User: My target is a ketosteroid isomerase from Neoroseomonas: MTNLPIPDADAATKAEIIDWLERFFACVREVDFKSAYPFWHDDIVIFGTFQELVRSRQAWTDTQWSNVWPRTKDFTLDAANTEVLASGDGSMAVAILPWTSTGFHPDGSEFPRPGRATIVLQKQPDGRWLGVHSHMSLGRGVPQDSHGNRPIKAR
My starting minibinder is: SEKERLEREYQESSEELIDLEHEAYELEEALKTAGGEEAEEIKAQIKAVLAKIKAVKERKVKLYLALKQ

Modelled complex:
């Protein structure tokens, strides 16, 4: 019995997904909800680091984004260690990636806040990629709570 | 250097794409409640923004692959 090979994305698709990730991560670093919002399908189902299961993009914004992005900083993709899988017809992709960030203790001192993510993306008929699922978790031993107070970017 | 120039172009195109995709989203939201001549104008604007997005994305793929080697 021979398993099918792991469906790694071709170089062009991987480039597109890395670009999508870098741009979304930049929005997180800027606490830019309005620019980040169209990256994602309105009917997403996700696991963040804040709640077990969130349904809808709006609910995710209200819970995860609001409670995490302003309270942390420097959310950074580890692009060199990012793996991208793709469906045979190129309509779906799965990004598997480590990330880093900085958290804050109540006294304002900083701590490393690394994590990892699996993000599922669907290519729309117009060629844009939308995130349709995200599963993120913190690294082992990383404190869940962070106490930063960065302002949400006005547009 | 050539590498520094390509890196700058890649970063600038990322900022451009963020703005263009936000613009497309805002136009698509506006279309939901538009009718008649206004709706047709918004559709034309969406088509133009999507064409720009496609062109920038194609350029970014080339930049990424050039930087990777």
């Amino acid at each position: 019995m021979t398993n099918l090979p792991i469906p790694d994305a071709d170089a062009a698709t991987k480039a597109e997904i890395i670009d999508w990730l870098e741009r979304f991560f930049a929005c997180v670093r800027e606490v830019d909800f309005k620019s980040a919002y169209p990256f994602w399908h309105d009917d997403i189902v996700i696991f963040g680091t804040f709640q077990e299961l969130v349904r809808s993009r709006q609910a995710w914004t209200d819970t995860q984004w609001s409670n995490v992005w302003p309270r942390t900083k420097d959310f950074t993709l580890d692009a060199a260690n990012t793996e991208v899988l793709a469906s045979g017809d190129g309509s779906m992709a799965v990004a598997i990636l480590p990330w880093t960030s900085t958290g804050f203790h109540p006294d304002g001192s900083e701590f490393p806040r690394p994590g990892r993510a699996t993000i599922v993306l669907q290519k729309q008929p117009d060629g844009r990629w939308l995130g349709v699922h995200s599963h993120m978790s913190l690294g082992r031993g990383v404190p869940q709570d962070s106490h930063g107070n960065r302002p949400i970017k006005a547009r | 250097s050539e590498k520094e120039r390509l890196e700058r172009e890649y970063q600038e195109s990322s900022e451009e794409l963020i703005d263009l995709e936000h613009e497309a989203y805002e136009l698509e939201e506006a279309l939901k409640t538009a009718g008649g001549e206004e709706a047709e104008e918004i559709k034309a604007q969406i088509k133009a923004v999507l064409a720009k997005i496609k062109a920038v994305k194609e350029r970014k793929v080339k930049l990424y692959l050039a930087l990777k080697q």
How does it sit?

Reply: All structures and outcomes here are predicted, not measured. On the binder's first helix, S14, L17, I18 and E21 gather around target R23, while H22 and Y25 reach target K34, Y37 and P38. On its second helix, V61, Y64 and L65 cover target A11, A12, A15 and I18, and K60 pairs with target D19.

User: Take that as the reference. How does a first step of Y10->F, E28->G and V61->I rank?

Reply: The reference is predicted to bind far more strongly. The variant has no reliable placement. F10 lacks the hydroxyl for bonding to target E22, G28 cannot bridge to target R128, and I61 adds bulk against target A12 and A15. Any could matter.

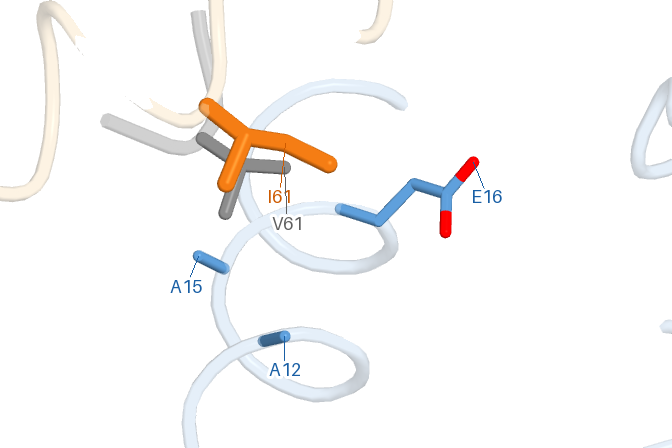
V61->I near target A12, A15 and E16, with the old side chain gray, the new orange and target residues blue. Throughout, dashed lines are the polar contacts of just the one model drawn; the text goes by what most predictions agree on, which may be fewer bonds.

User: Do S14->E, Y25->A and Y64->V make a better binder?

Reply: No, a far worse one in prediction, with no settled position. The replacements remove rings from target Y37 and P38 and from target A15 and I18, plausibly costing more than a glutamate near target R23 could repay.

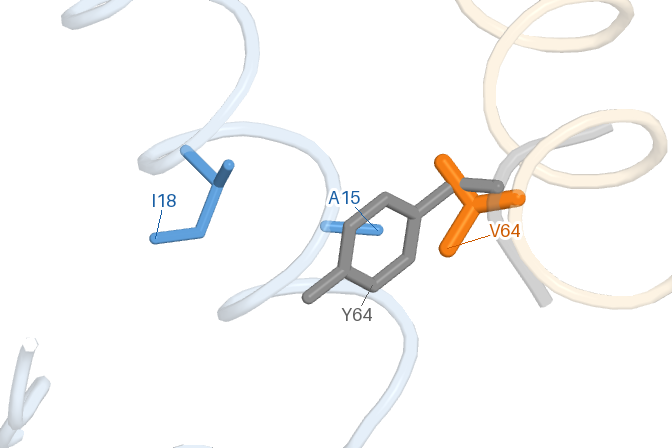
Y64->V laid onto the reference pose, beside target A15 and I18.

User: Would ordering L17->Y with V61->L get me a better binder?

Reply: No, expect a much worse one, whose docking is uncertain. Both side chains grow, at target R23 and at target A12 and A15 respectively, so crowding is possible.

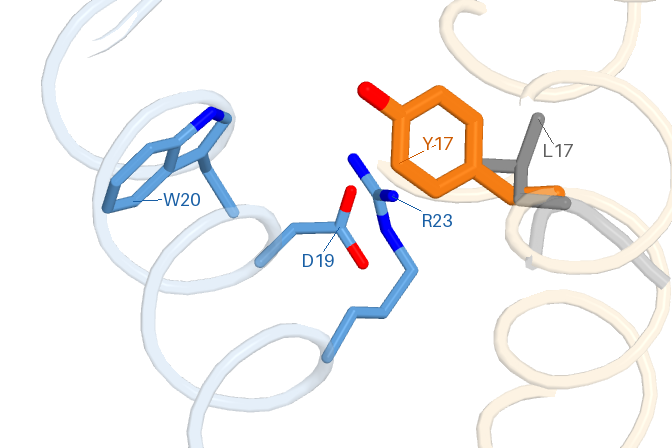
L17->Y laid onto the reference pose, near target D19, W20 and R23.

User: Do L17->S, L50->R and K57->I weaken binding?

Reply: Yes, sharply in the prediction, which cannot place the variant reliably. I57 removes a positive charge near target R23, but S17 offers that arginine less nonpolar surface, and R50 puts a positive charge where leucine touched target D126 and R128.

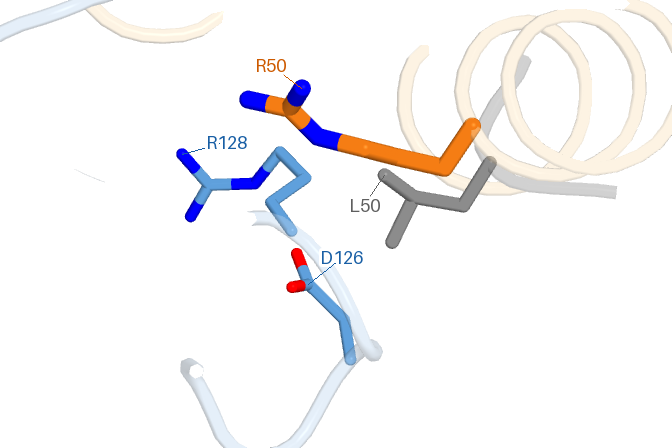
L50->R beside target D126 and R128.

User: True or false: Y25->F with V61->A boosts affinity.

Reply: False; predicted affinity drops steeply. F25 keeps target Y37 and P38 and adds target R57, but A61 loses target A12 and A15. Binder Y64 also leaves target A15 and I18, and binder Y10 loses its hydrogen bond, suggesting that valine helps seat this end.

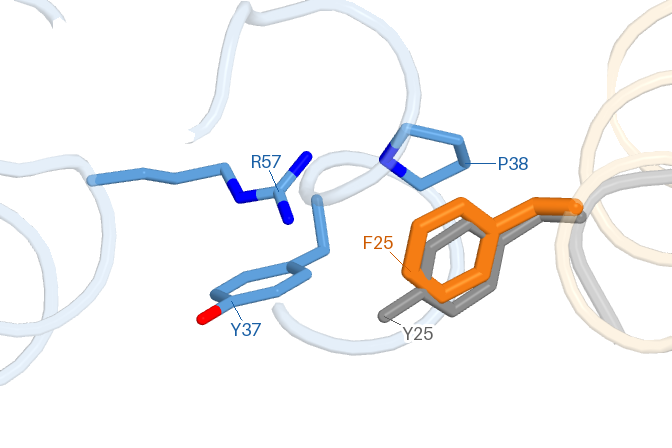
Y25->F with target Y37, P38 and R57.

User: Which binds more strongly, the reference or Y10->K with D19->E?

Reply: Neither; they look equivalent in prediction. K10 turns the hydrogen bond with target E22 into a salt bridge, while binder E19 loses the bridge to target R155. These may cancel, or both may matter little.

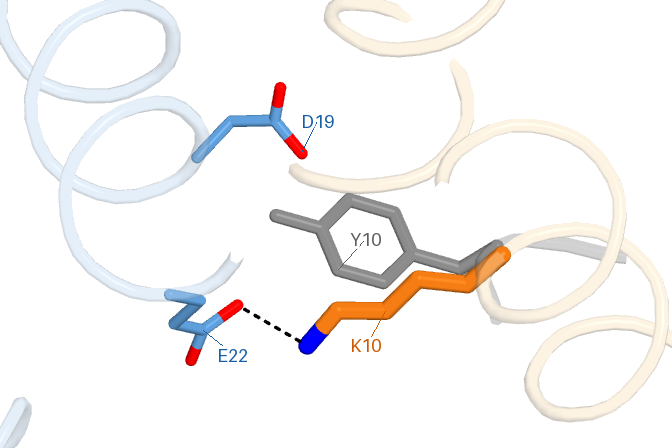
Y10->K near target D19 and E22.

User: Do S14->T, L17->E, I18->Q and H22->E improve the binder?

Reply: No, it is predicted to be far worse, with no dependable pose. The old residues lay against target R23, C27 and K34. Acids might seem suited to that basic surface, but losing L17 and I18 probably strips useful nonpolar contact.

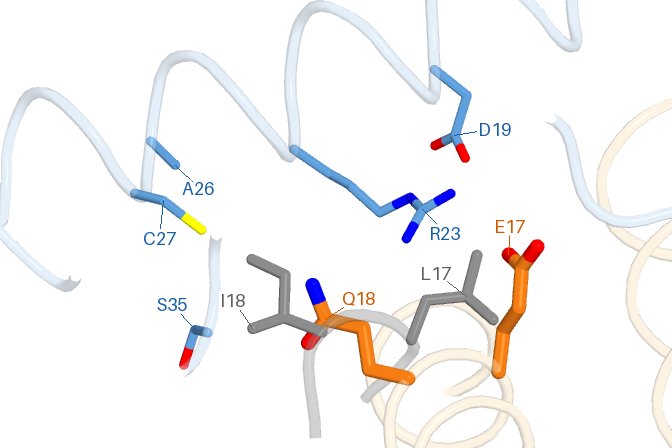
I18->Q and L17->E near target D19, R23, A26, C27 and S35.

User: Is H22->Y, E28->K and K54->R a better order?

Reply: Yes, a better binder by prediction, and the new reference. Y22's larger ring keeps target K34 and adds target P38 and R155. K28 reverses the charge pattern, pairing with target D126 but facing like-charged R128. R54 makes no steady contact, and binder L50 loses target R128. No replacement can be credited alone.

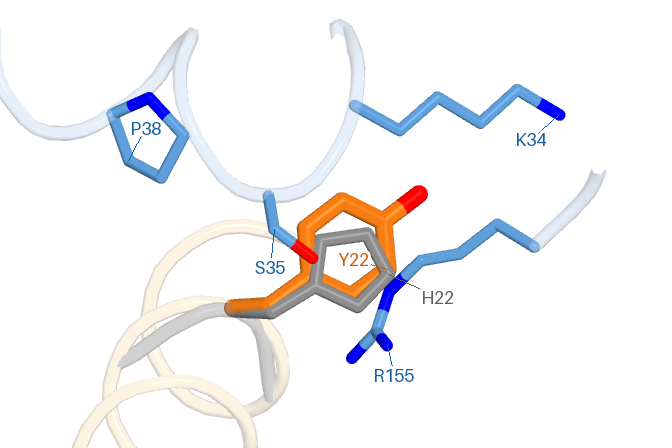
H22->Y with target K34, S35, P38 and R155.

User: Do I18->L and K60->R weaken binding?

Reply: Yes, the predicted loss is large, and the placement becomes unreliable. Binder I18 touched target R23 and C27, and K60 paired with target D19. Both replacements preserve the chemistry, so shape may be the issue.

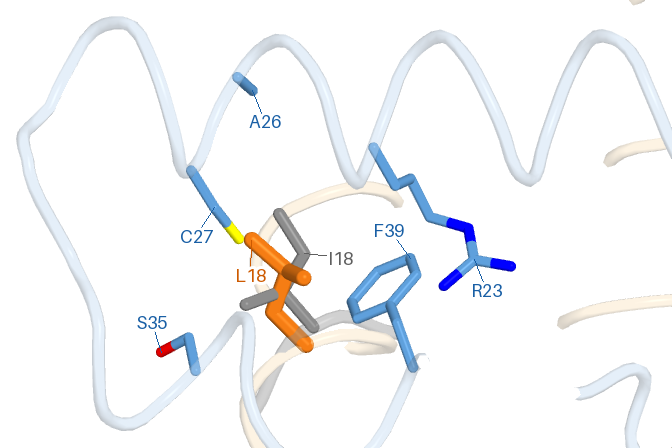
I18->L near target R23, A26, C27, S35 and F39.

User: True or false: K57->L with V61->W raises affinity.

Reply: False; computed affinity falls a long way. L57 removes the like charge near target R23, but W61 only grazes target A12 and loses A15. Binder Y64 loses target I18, and Y10 switches from target E22 to D19. Tryptophan probably fits poorly against these alanines.

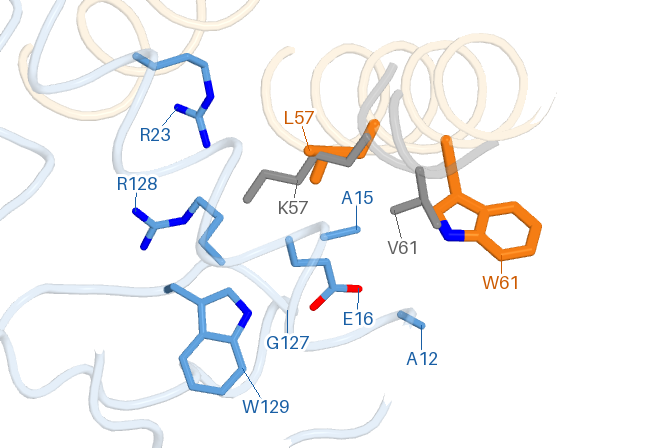
V61->W and K57->L with target A12, A15, E16, R23 and R128.

User: Rank I18->L with Y64->F against the reference.

Reply: The reference is far ahead in predicted binding. Binder L18 keeps target C27 but trades R23 for F39, while F64 retains target A15 and I18. Elsewhere, binder K28 touches target R128 and K57 no longer faces target R23. Leucine 18 is a suspect in both its appearances, though the missing tyrosine hydroxyl could matter here.

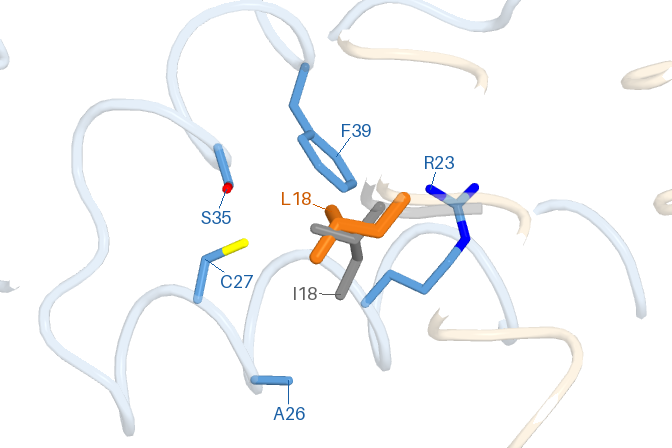
I18->L with target R23, A26, C27, S35 and F39.

User: Do V56->I and K57->T make a better binder?

Reply: Yes, the prediction improves, and both carry forward. Where lysine faced like-charged target R23, the small, neutral T57 rests against target E16. Position 56 has no steady contact either way, while binder I53 gains target R128. Relieved repulsion may help, though leucine and isoleucine at 57 did not rescue their variants.

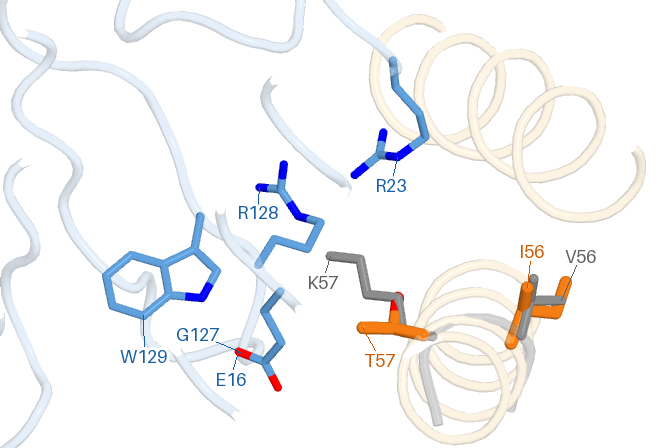
K57->T and V56->I near target E16, R23 and R128.

User: Would ordering I18->G with R54->K be an upgrade?

Reply: No, expect a far worse binder with no clear docking position. R54 only brushed target D126, and lysine was there originally. Glycine is the likelier cause, removing the side chain against target R23 and C27 and making the helix more flexible.

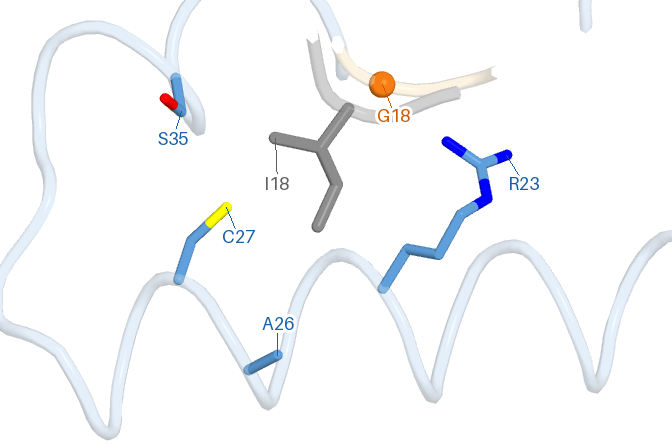
I18->G near target R23, A26, C27 and S35.

User: Do D19->E, A24->L, Y25->H and L65->I weaken binding?

Reply: No, they strengthen predicted binding, giving a new reference. L24 reaches target R128, which alanine did not, and I65 settles against target A11, which leucine was only skimming. H25 keeps a ring on target Y37 and P38, and binder E19 this time holds the bridge to target R155. The added nonpolar contact may explain the gain.

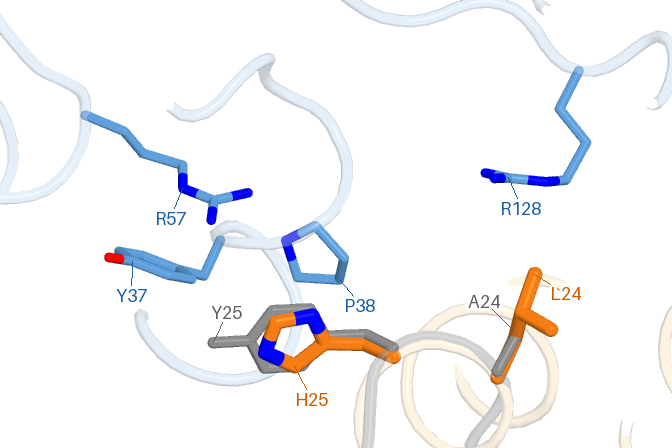
Y25->H and A24->L with target Y37, P38, R57 and R128.

User: True or false: E21->L with K28->E boosts affinity.

Reply: False; predicted affinity plunges, and the binding position is uncertain. In the reference, binder E21 now pairs with target R128, and K28 with target D126. The replacements forfeit both salt bridges, the likely reason.

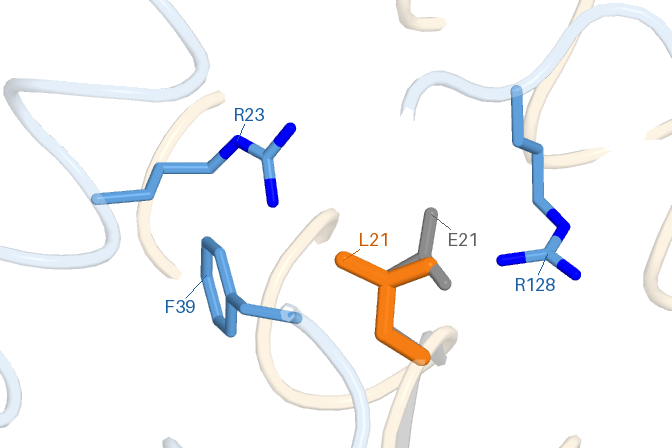
E21->L laid onto the reference pose, near target R23, F39 and R128.

User: How do L17->P, Y22->D, L24->F and L50->F rank?

Reply: The reference is predicted to be far stronger, and the variant cannot be placed with confidence. Proline probably distorts the helix at target R23, D22 removes the ring from target K34 and R155, and the phenylalanines may crowd target R128 and D126.

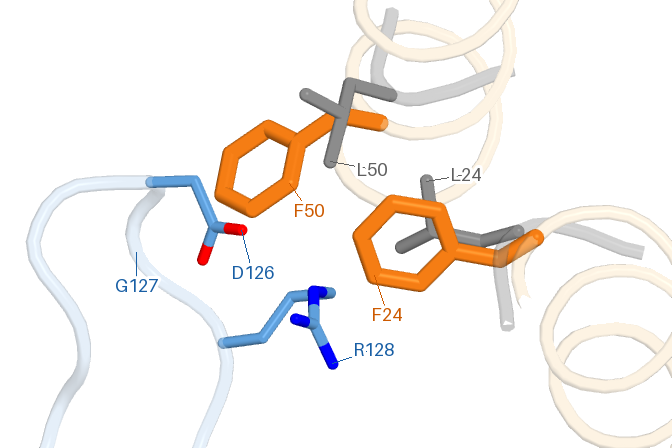
L50->F and L24->F laid onto the reference pose, beside target D126, G127 and R128.

User: Which design is best overall, and what does this target want?

Reply: The best is the current reference, with a confidently modelled interface and far stronger predicted binding than the start: SEKERLEREYQESSEELIELEYELHELKEALKTAGGEEAEEIKAQIKAVLAKIRAITERKVKLYIALKQ

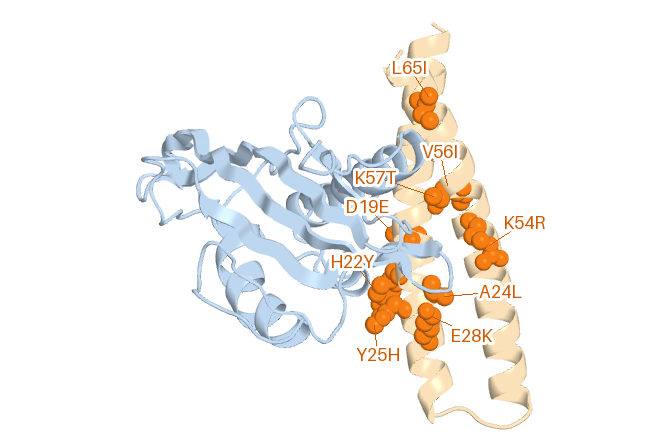
The whole final complex, target pale blue and binder pale orange, with side chains that differ from the start as orange spheres.

The predictions favor a nonpolar core: binder L17 and I18 against target R23 and C27, and V61, Y64 and I65 along the target's A11 to I18 stretch. They favor rings at binder 22 and 25 for target K34, R155, Y37 and P38, aliphatic L24, L50 and I53 by target D126 and R128, and a small neutral residue at binder 57. Around these, binder E19, E21, K28 and K60 pair with target R155, R128, D126 and D19 respectively, while binder 10 offers target E22 a hydrogen bond or positive charge.

Avoid disturbing binder L17, I18 or V61, or removing the bridges at binder 21 and 28: every such variant is predicted to be far worse, even with similar side chains. Replacements always come in groups here, so each position's role remains an inference.